Client: The target is 16S rRNA aminocarboxypropyltransferase.

Target sequence: MTSSNFAKESSNLFCLHYNQCDPKKCTSLKLNKLNLLKIIKSIRGNFKKSIILTPFALQEIKIDDRGKLTKYGLIVIDCSWKNILRLKMSNFEYPRKLPPLIAANPTNYGKWEKLSSVEALAAALYITNYSNQANLILSKFSWGTQFKKLNKFEKKE

Starting binder: DDEDDKELKKNIIEVLKMYANNFDSSSPESIAAMLVEVAIDLFKDDKEKTDKVKKVLDEFKKKGFSKESFKEFSDKAIKILQQ

Predicted starting complex, target first:
């Protein structure tokens, strides 16, 4: 037996959820029901070491962040920008933003930077070379394949 | 309430200054729109401040995003927030 048989080909996915989205349309809640994502109530302890996606971070997520995704996971914040702004960025060790991307979700189709939680997570996973996991979570949504095409992630596999 | 609003205003201004000083061409239009949306919510019933900040955002969108236009947007938005 080698460590390669236990190698993690996925990142643990988390959502700090404020119950501010329509639950019928909330992609993070759907992923949670499918056991593909865990809901958390606060960012404490080791979660401070996770990669945390926020549009207000200065540093863009890069392939070099892969190790942190492997060890500590990836957090999306599913709340209004007002509530994201109330969180102090200094409390997070690794806040990251995404590069400019086009939404495929039905509410914001074709709009730049209006990503759903699953789109944000998938983008981060593609960028850090967790492409199979990104494909898996997007596959749970009828419009998920369009996100990959719109943003040219299919060439990075 | 009022203390939460003062802290939120401070955080908006901090992000505006951070982006003006560390201009990132990847998302300057979307960050501006996000911050204005929160500022409008913070202004509540103040239609004058709401109209002013919407006009400043529209001016930025018309000029196209650049380091210079974002700095102008940021400075004007901060003045409105600090009134």

Consultant: Every structure here, and every gain, loss or tie in binding, is computed rather than measured.

Client: Briefly, how do the binder changes p.Ser25Ala and p.Glu72Thr affect binding?

Consultant: Predicted binding stays about level, so the starting binder remains the working design. Loop residue Ala25 only grazes target Lys97, and position 72 makes no lasting contact. Binder Ser26 gains hydrogen bonds to target Glu60 and Lys97, without evident benefit.

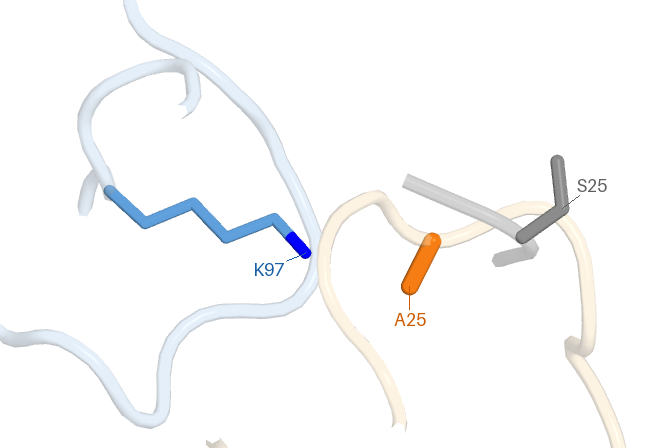
The p.Ser25Ala change near target Lys97, with the old binder overlaid on the new pose, the old side chain gray, the new orange and target residues blue. Only one of the repeated predictions is pictured each time, with dashes for its possible hydrogen bonds; the discussion ignores those that don't recur across predictions.

Client: Is the binder worse after p.Leu8Ile and p.Leu35Tyr?

Consultant: Yes, it is predicted to bind far worse. In the working design, Leu8 rests against target Lys82, Leu85 and Arg86, and Leu35 against target Phe56 and Leu85. The mutant cannot be placed reliably; altered branching or added bulk may spoil this hydrophobic fit.

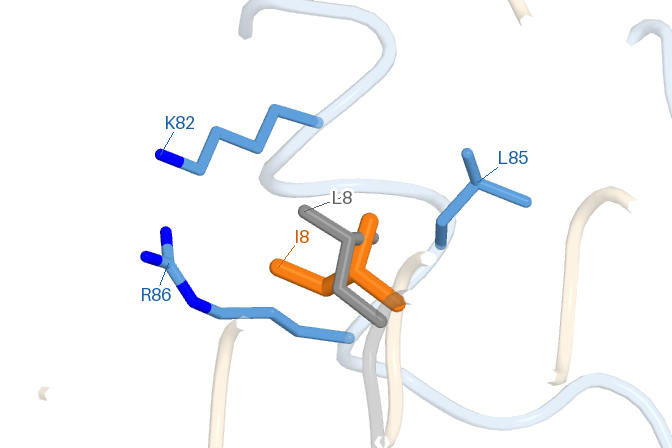
The p.Leu8Ile change with target Lys82, Leu85 and Arg86.

Client: I'm curious whether p.Asn11Trp and p.Ser30Tyr leave the target held more firmly.

Consultant: No, far less firmly in the prediction. Binder Asn11 originally hydrogen-bonds to the backbone of target Leu85, while binder Ser30 brushes target Glu113. Large rings may not fit here, but no dependable bound structure emerges to check.

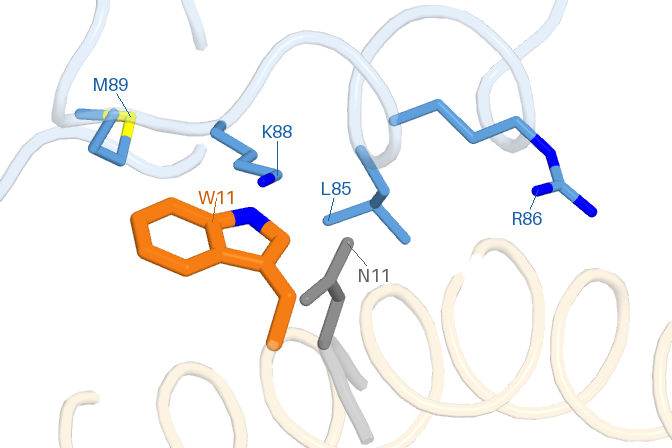
The p.Asn11Trp change with target Leu85, Arg86, Lys88 and Met89.

Client: Is binding preserved with p.Asp2Ser and p.Tyr19His?

Consultant: Predicted binding is preserved and improved, and both changes enter the working design. In helix 1, Tyr19 hydrogen-bonds to the target backbone at Pro55 and Ala57; His19 bonds to it at Phe56 instead, still touching target Leu58. The smaller ring may suit this target loop better. Position 2 makes no lasting contact, although its contribution cannot be separated.

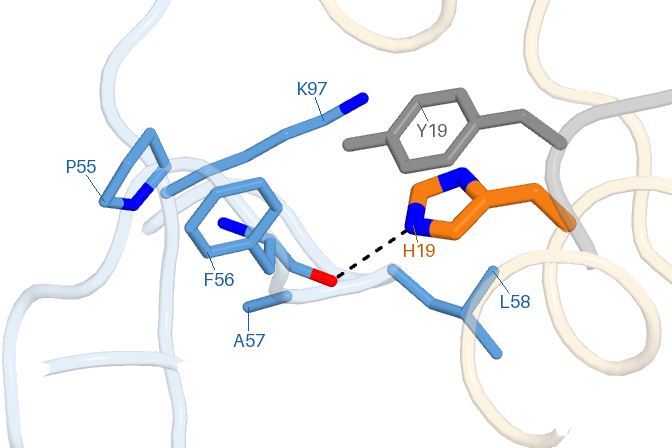
The p.Tyr19His change with target Pro55, Phe56, Ala57 and Leu58.

Client: What do p.Glu14Val, p.Val15Ile and p.Ser27Ala do to binding?

Consultant: They erode predicted binding. Binder position 14 loses a glancing contact with target Lys88, and position 27 one with target Lys97. Yet Ile15 adds target Met89 to valine's contact with target Phe56, and binder Glu7 gains a salt bridge to target Lys88, so the contacts don't readily explain the decline.

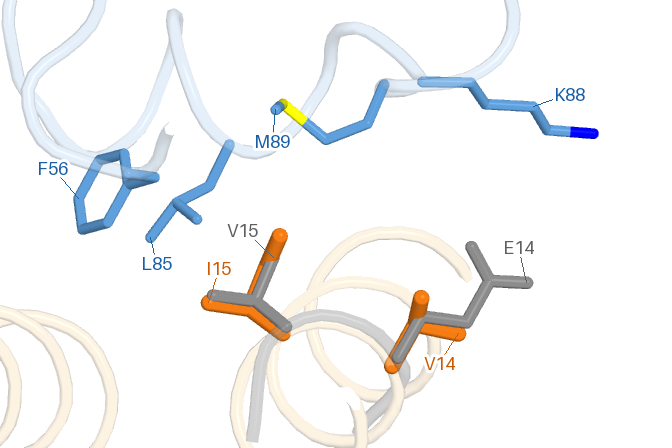
The p.Val15Ile and p.Glu14Val changes with target Phe56, Leu85, Lys88 and Met89.

Client: Do p.Glu14Asp and p.Val15Phe make a worse binder than the working design?

Consultant: Yes, modelled binding is far worse. Binder Val15 sits against target Phe56, where phenylalanine may be too bulky. Without a reliable structure, shortening binder Glu14 near target Lys88 also remains suspect.

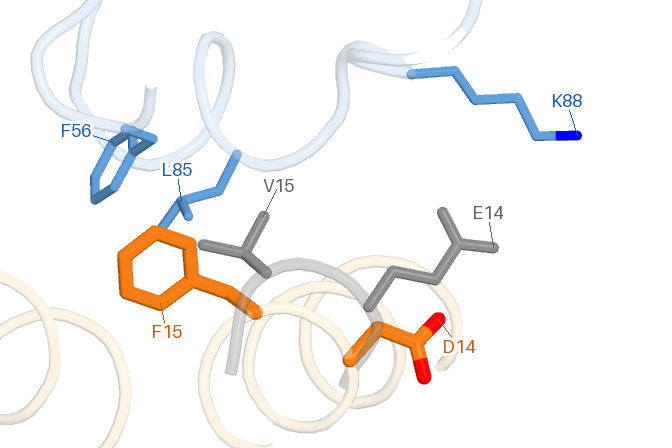
The p.Val15Phe and p.Glu14Asp changes with target Phe56, Leu85 and Lys88.

Client: Would p.Ser27Tyr and p.Phe60His give a firmer hold?

Consultant: No, the expected hold is about as firm, so neither is kept. Where Ser27 skims target Lys97 and Glu113, Tyr27 lies against target Glu60, Pro99 and Pro100. The salt bridge to target Arg86 shifts from binder Asp5 to Asp4, and binder position 60 stays off the interface. The extra packing brings no clear net gain.

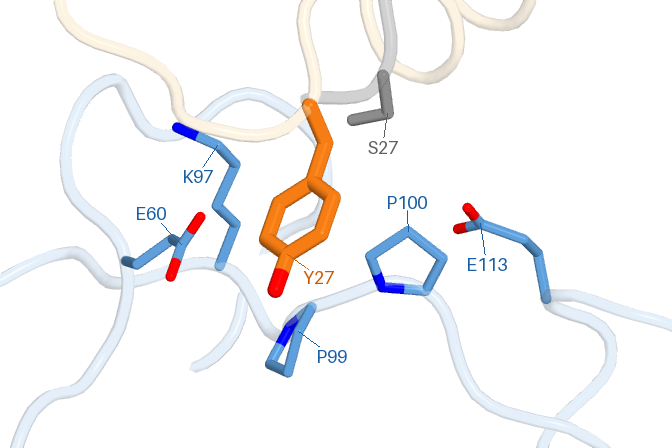
The p.Ser27Tyr change with target Glu60, Lys97, Pro99 and Pro100.

Client: Is binding maintained in the mutant with p.Leu8Pro, p.Asn11Glu and p.Val38Ile?

Consultant: No, computed binding is reduced. Binder positions 8 and 38 both lose target Leu85, although Ile38 reaches target Phe56. Glu11 touches target Leu85 and Lys88 but lacks asparagine's hydrogen bond, and binder Asp5 loses its salt bridge. Proline may also distort helix 1.

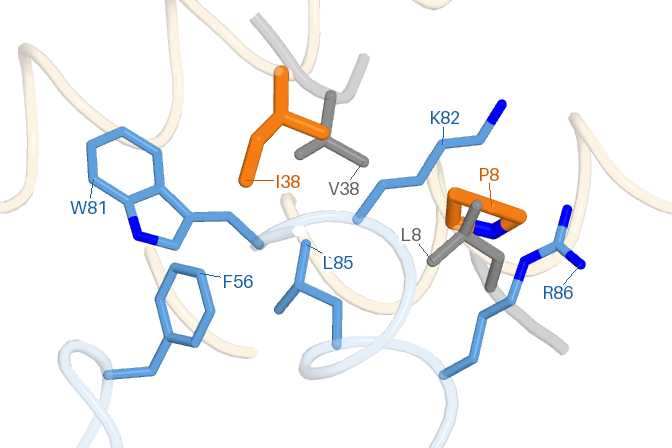
The p.Val38Ile and p.Leu8Pro changes with target Phe56, Trp81, Lys82, Leu85 and Arg86.

Client: How do p.Leu8Tyr and p.Asn11Trp alter binding?

Consultant: They sharply erode predicted binding, leaving no trustworthy placement. Binder Leu8 and Asn11 both normally meet target Leu85, and two large aromatics plausibly crowd that target helix.

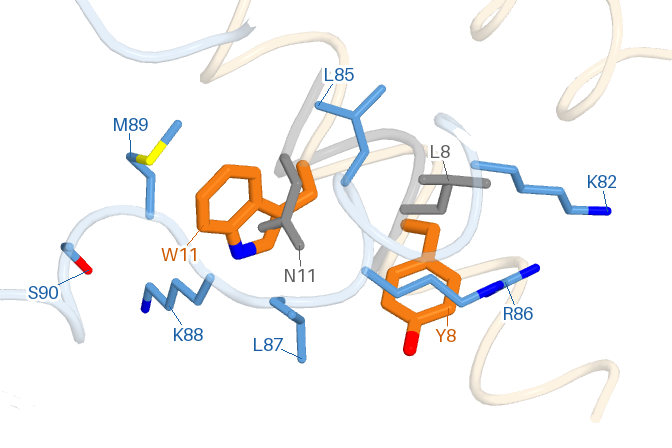
The p.Leu8Tyr and p.Asn11Trp changes, overlaid on the earlier design's pose, with target Lys82, Leu85, Arg86 and Met89.

Client: Does the binder fare worse with p.Asn21Glu, p.Lys49Leu and p.Phe60Leu?

Consultant: No, it is expected to bind about the same, and the working design stands. These positions in helices 1 and 3 have no consistent target partner before or after, which probably explains the tolerance.

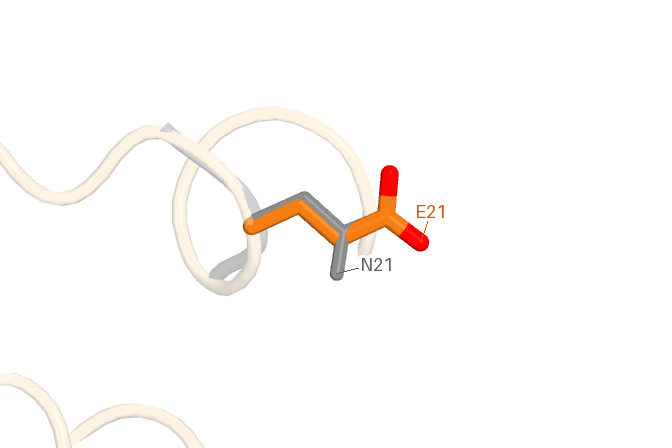
The p.Asn21Glu change, with no target residue close enough to draw.

Client: I wonder whether p.Ser26Lys and p.Pro28Ala tighten the grip.

Consultant: Yes, the predicted grip is firmer, and both join the working design. Position 26 gives up its hydrogen bond to target Glu60, while binder Ser27 gains one to target Lys97. Neither new side chain makes a lasting contact, so the cause is unclear; replacing proline in helix 2 may let the adjoining loop settle differently.

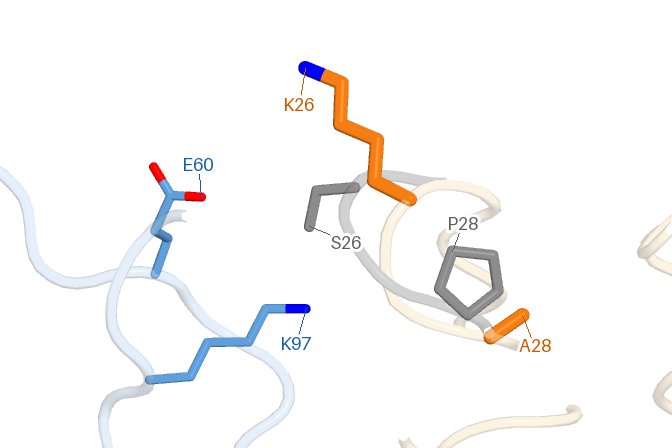
The p.Ser26Lys and p.Pro28Ala changes with target Glu60 and Lys97.

Client: Does binding hold up under p.Leu8Phe, p.Val15Phe and p.Asp24Leu?

Consultant: No, modelled binding falls steeply, and the bound arrangement is uncertain. Leucine cannot reproduce binder Asp24's salt bridge to target Lys97, and the phenylalanines may overfill the spaces beside target Leu85 and Phe56.

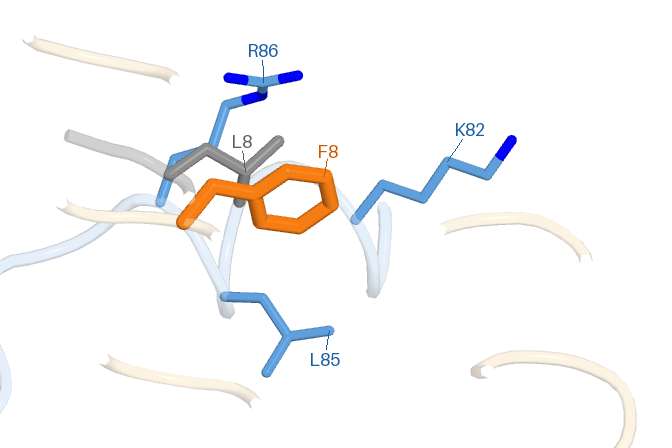
The p.Leu8Phe change with target Lys82, Leu85 and Arg86.

Client: How does binding respond to p.Lys10Asn, p.Ser27Tyr and p.Ala39Met?

Consultant: Predicted binding rises, and all three are carried forward. Tyr27 trades serine's hydrogen bond to target Lys97 for one to target Glu60, and lies against target Lys97, Pro99 and Pro100; proline rings make good partners for aromatics. Binder Lys26 reaches target Pro100, while binder Asp24 loses its salt bridge. Positions 10 and 39 have no stable target contact. Since Tyr27 also appears in an earlier neutral mutant, the gain may depend on the altered loop or the accompanying changes.

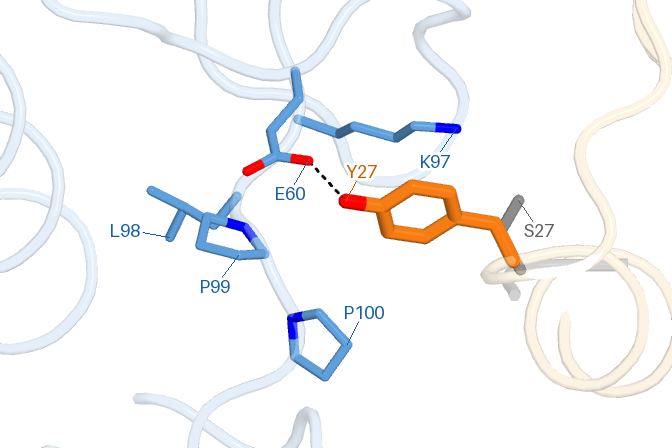
The p.Ser27Tyr change with target Glu60, Lys97, Leu98, Pro99 and Pro100.

Client: Is the binder weaker after p.Asp1Gln and p.Ser74Ala?

Consultant: No, computed binding is about the same, and neither is adopted. These sites, at the binder's amino terminus and in helix 4, make no sustained target contact in either form.

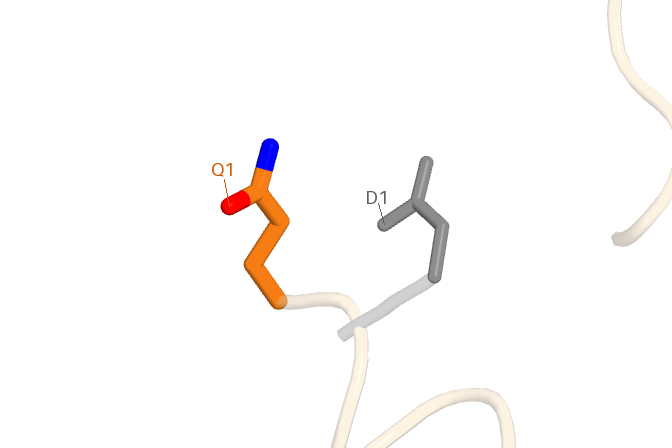
The p.Asp1Gln change, with the old binder overlaid on the new pose and no target residue close enough to draw.

Client: Is the target bound more firmly with p.Leu8Gln, p.Met18Tyr and p.Tyr27His?

Consultant: No, far less firmly, by prediction. His27 keeps tyrosine's partners, but Gln8 loses target Lys82 and Tyr18 loses target Met89. Binder Leu35 and Asn22 also part from target Leu85 and Leu58, respectively. Poorer packing may outweigh the gains, which include Gln8's hydrogen bond to the backbone of target Arg86 and binder Asp24's restored salt bridge.

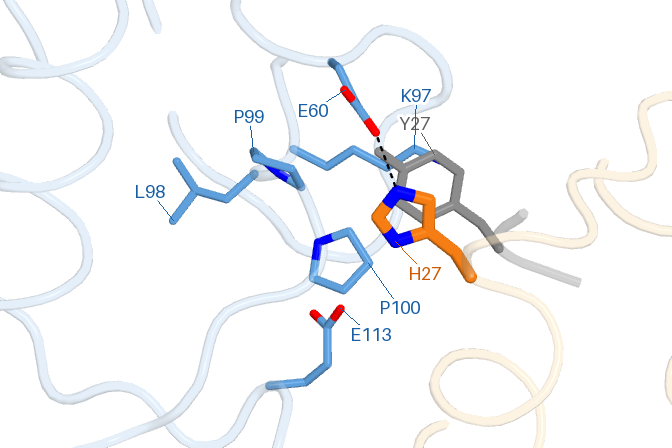
The p.Tyr27His change with target Glu60, Lys97, Pro99 and Pro100.

Client: Is binding preserved with p.Asp4Glu and p.Lys79Ala?

Consultant: Yes, predicted binding is essentially preserved, and the working design stays as it is. Binder position 4 hydrogen-bonds to target Arg86 through its own backbone, which either residue can supply. Binder position 79 remains outside the interface.

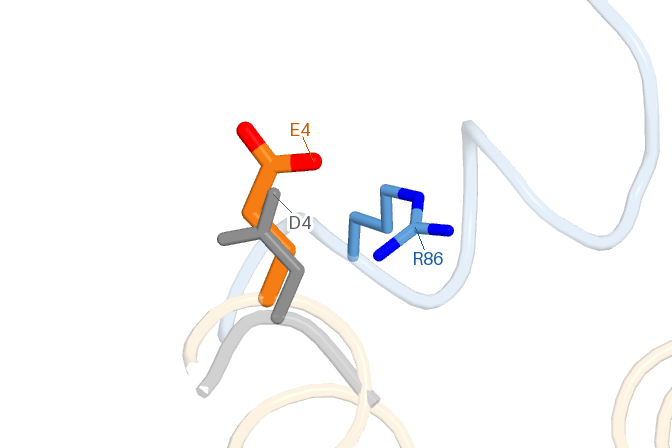
The p.Asp4Glu change with target Arg86.

Client: Which design comes out best overall?

Consultant: The one combining p.Asp2Ser, p.Lys10Asn, p.Tyr19His, p.Ser26Lys, p.Ser27Tyr, p.Pro28Ala and p.Ala39Met. It is predicted to bind far better than the starting binder, with a confidently modelled interface.

Final sequence: DSEDDKELKNNIIEVLKMHANNFDSKYAESIAAMLVEVMIDLFKDDKEKTDKVKKVLDEFKKKGFSKESFKEFSDKAIKILQQ

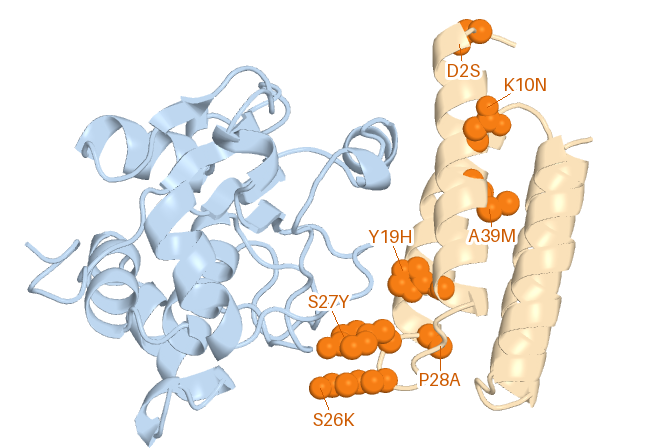
The whole final complex, with the target pale blue, the binder pale orange and side chains that differ from the start as orange spheres.

Client: What does this target want from a binder?

Consultant: The predictions favor a nonpolar center of moderately sized side chains. Binder Leu8, Val15, Ile31, Met34, Leu35 and Val38 together cover target Phe56, Trp81 and Leu85, while binder Met18 meets target Leu58 and Met89.

Around it, they favor polar residues that bond to the target backbone, as binder Asn11 and His19 do, and retain the acidic binder Asp5 and Asp41 opposite target Arg86 and Lys82. In the best design's loop, Lys26 forms a salt bridge with target Glu60, and Tyr27 hydrogen-bonds to that residue while covering target Pro99 and Pro100.

They argue against replacing binder Leu8 or putting large aromatics at binder positions 11 and 15, and more tentatively 18 and 35. Every such mutant fares worse, though each carries other changes, so these warnings are inferences from combinations.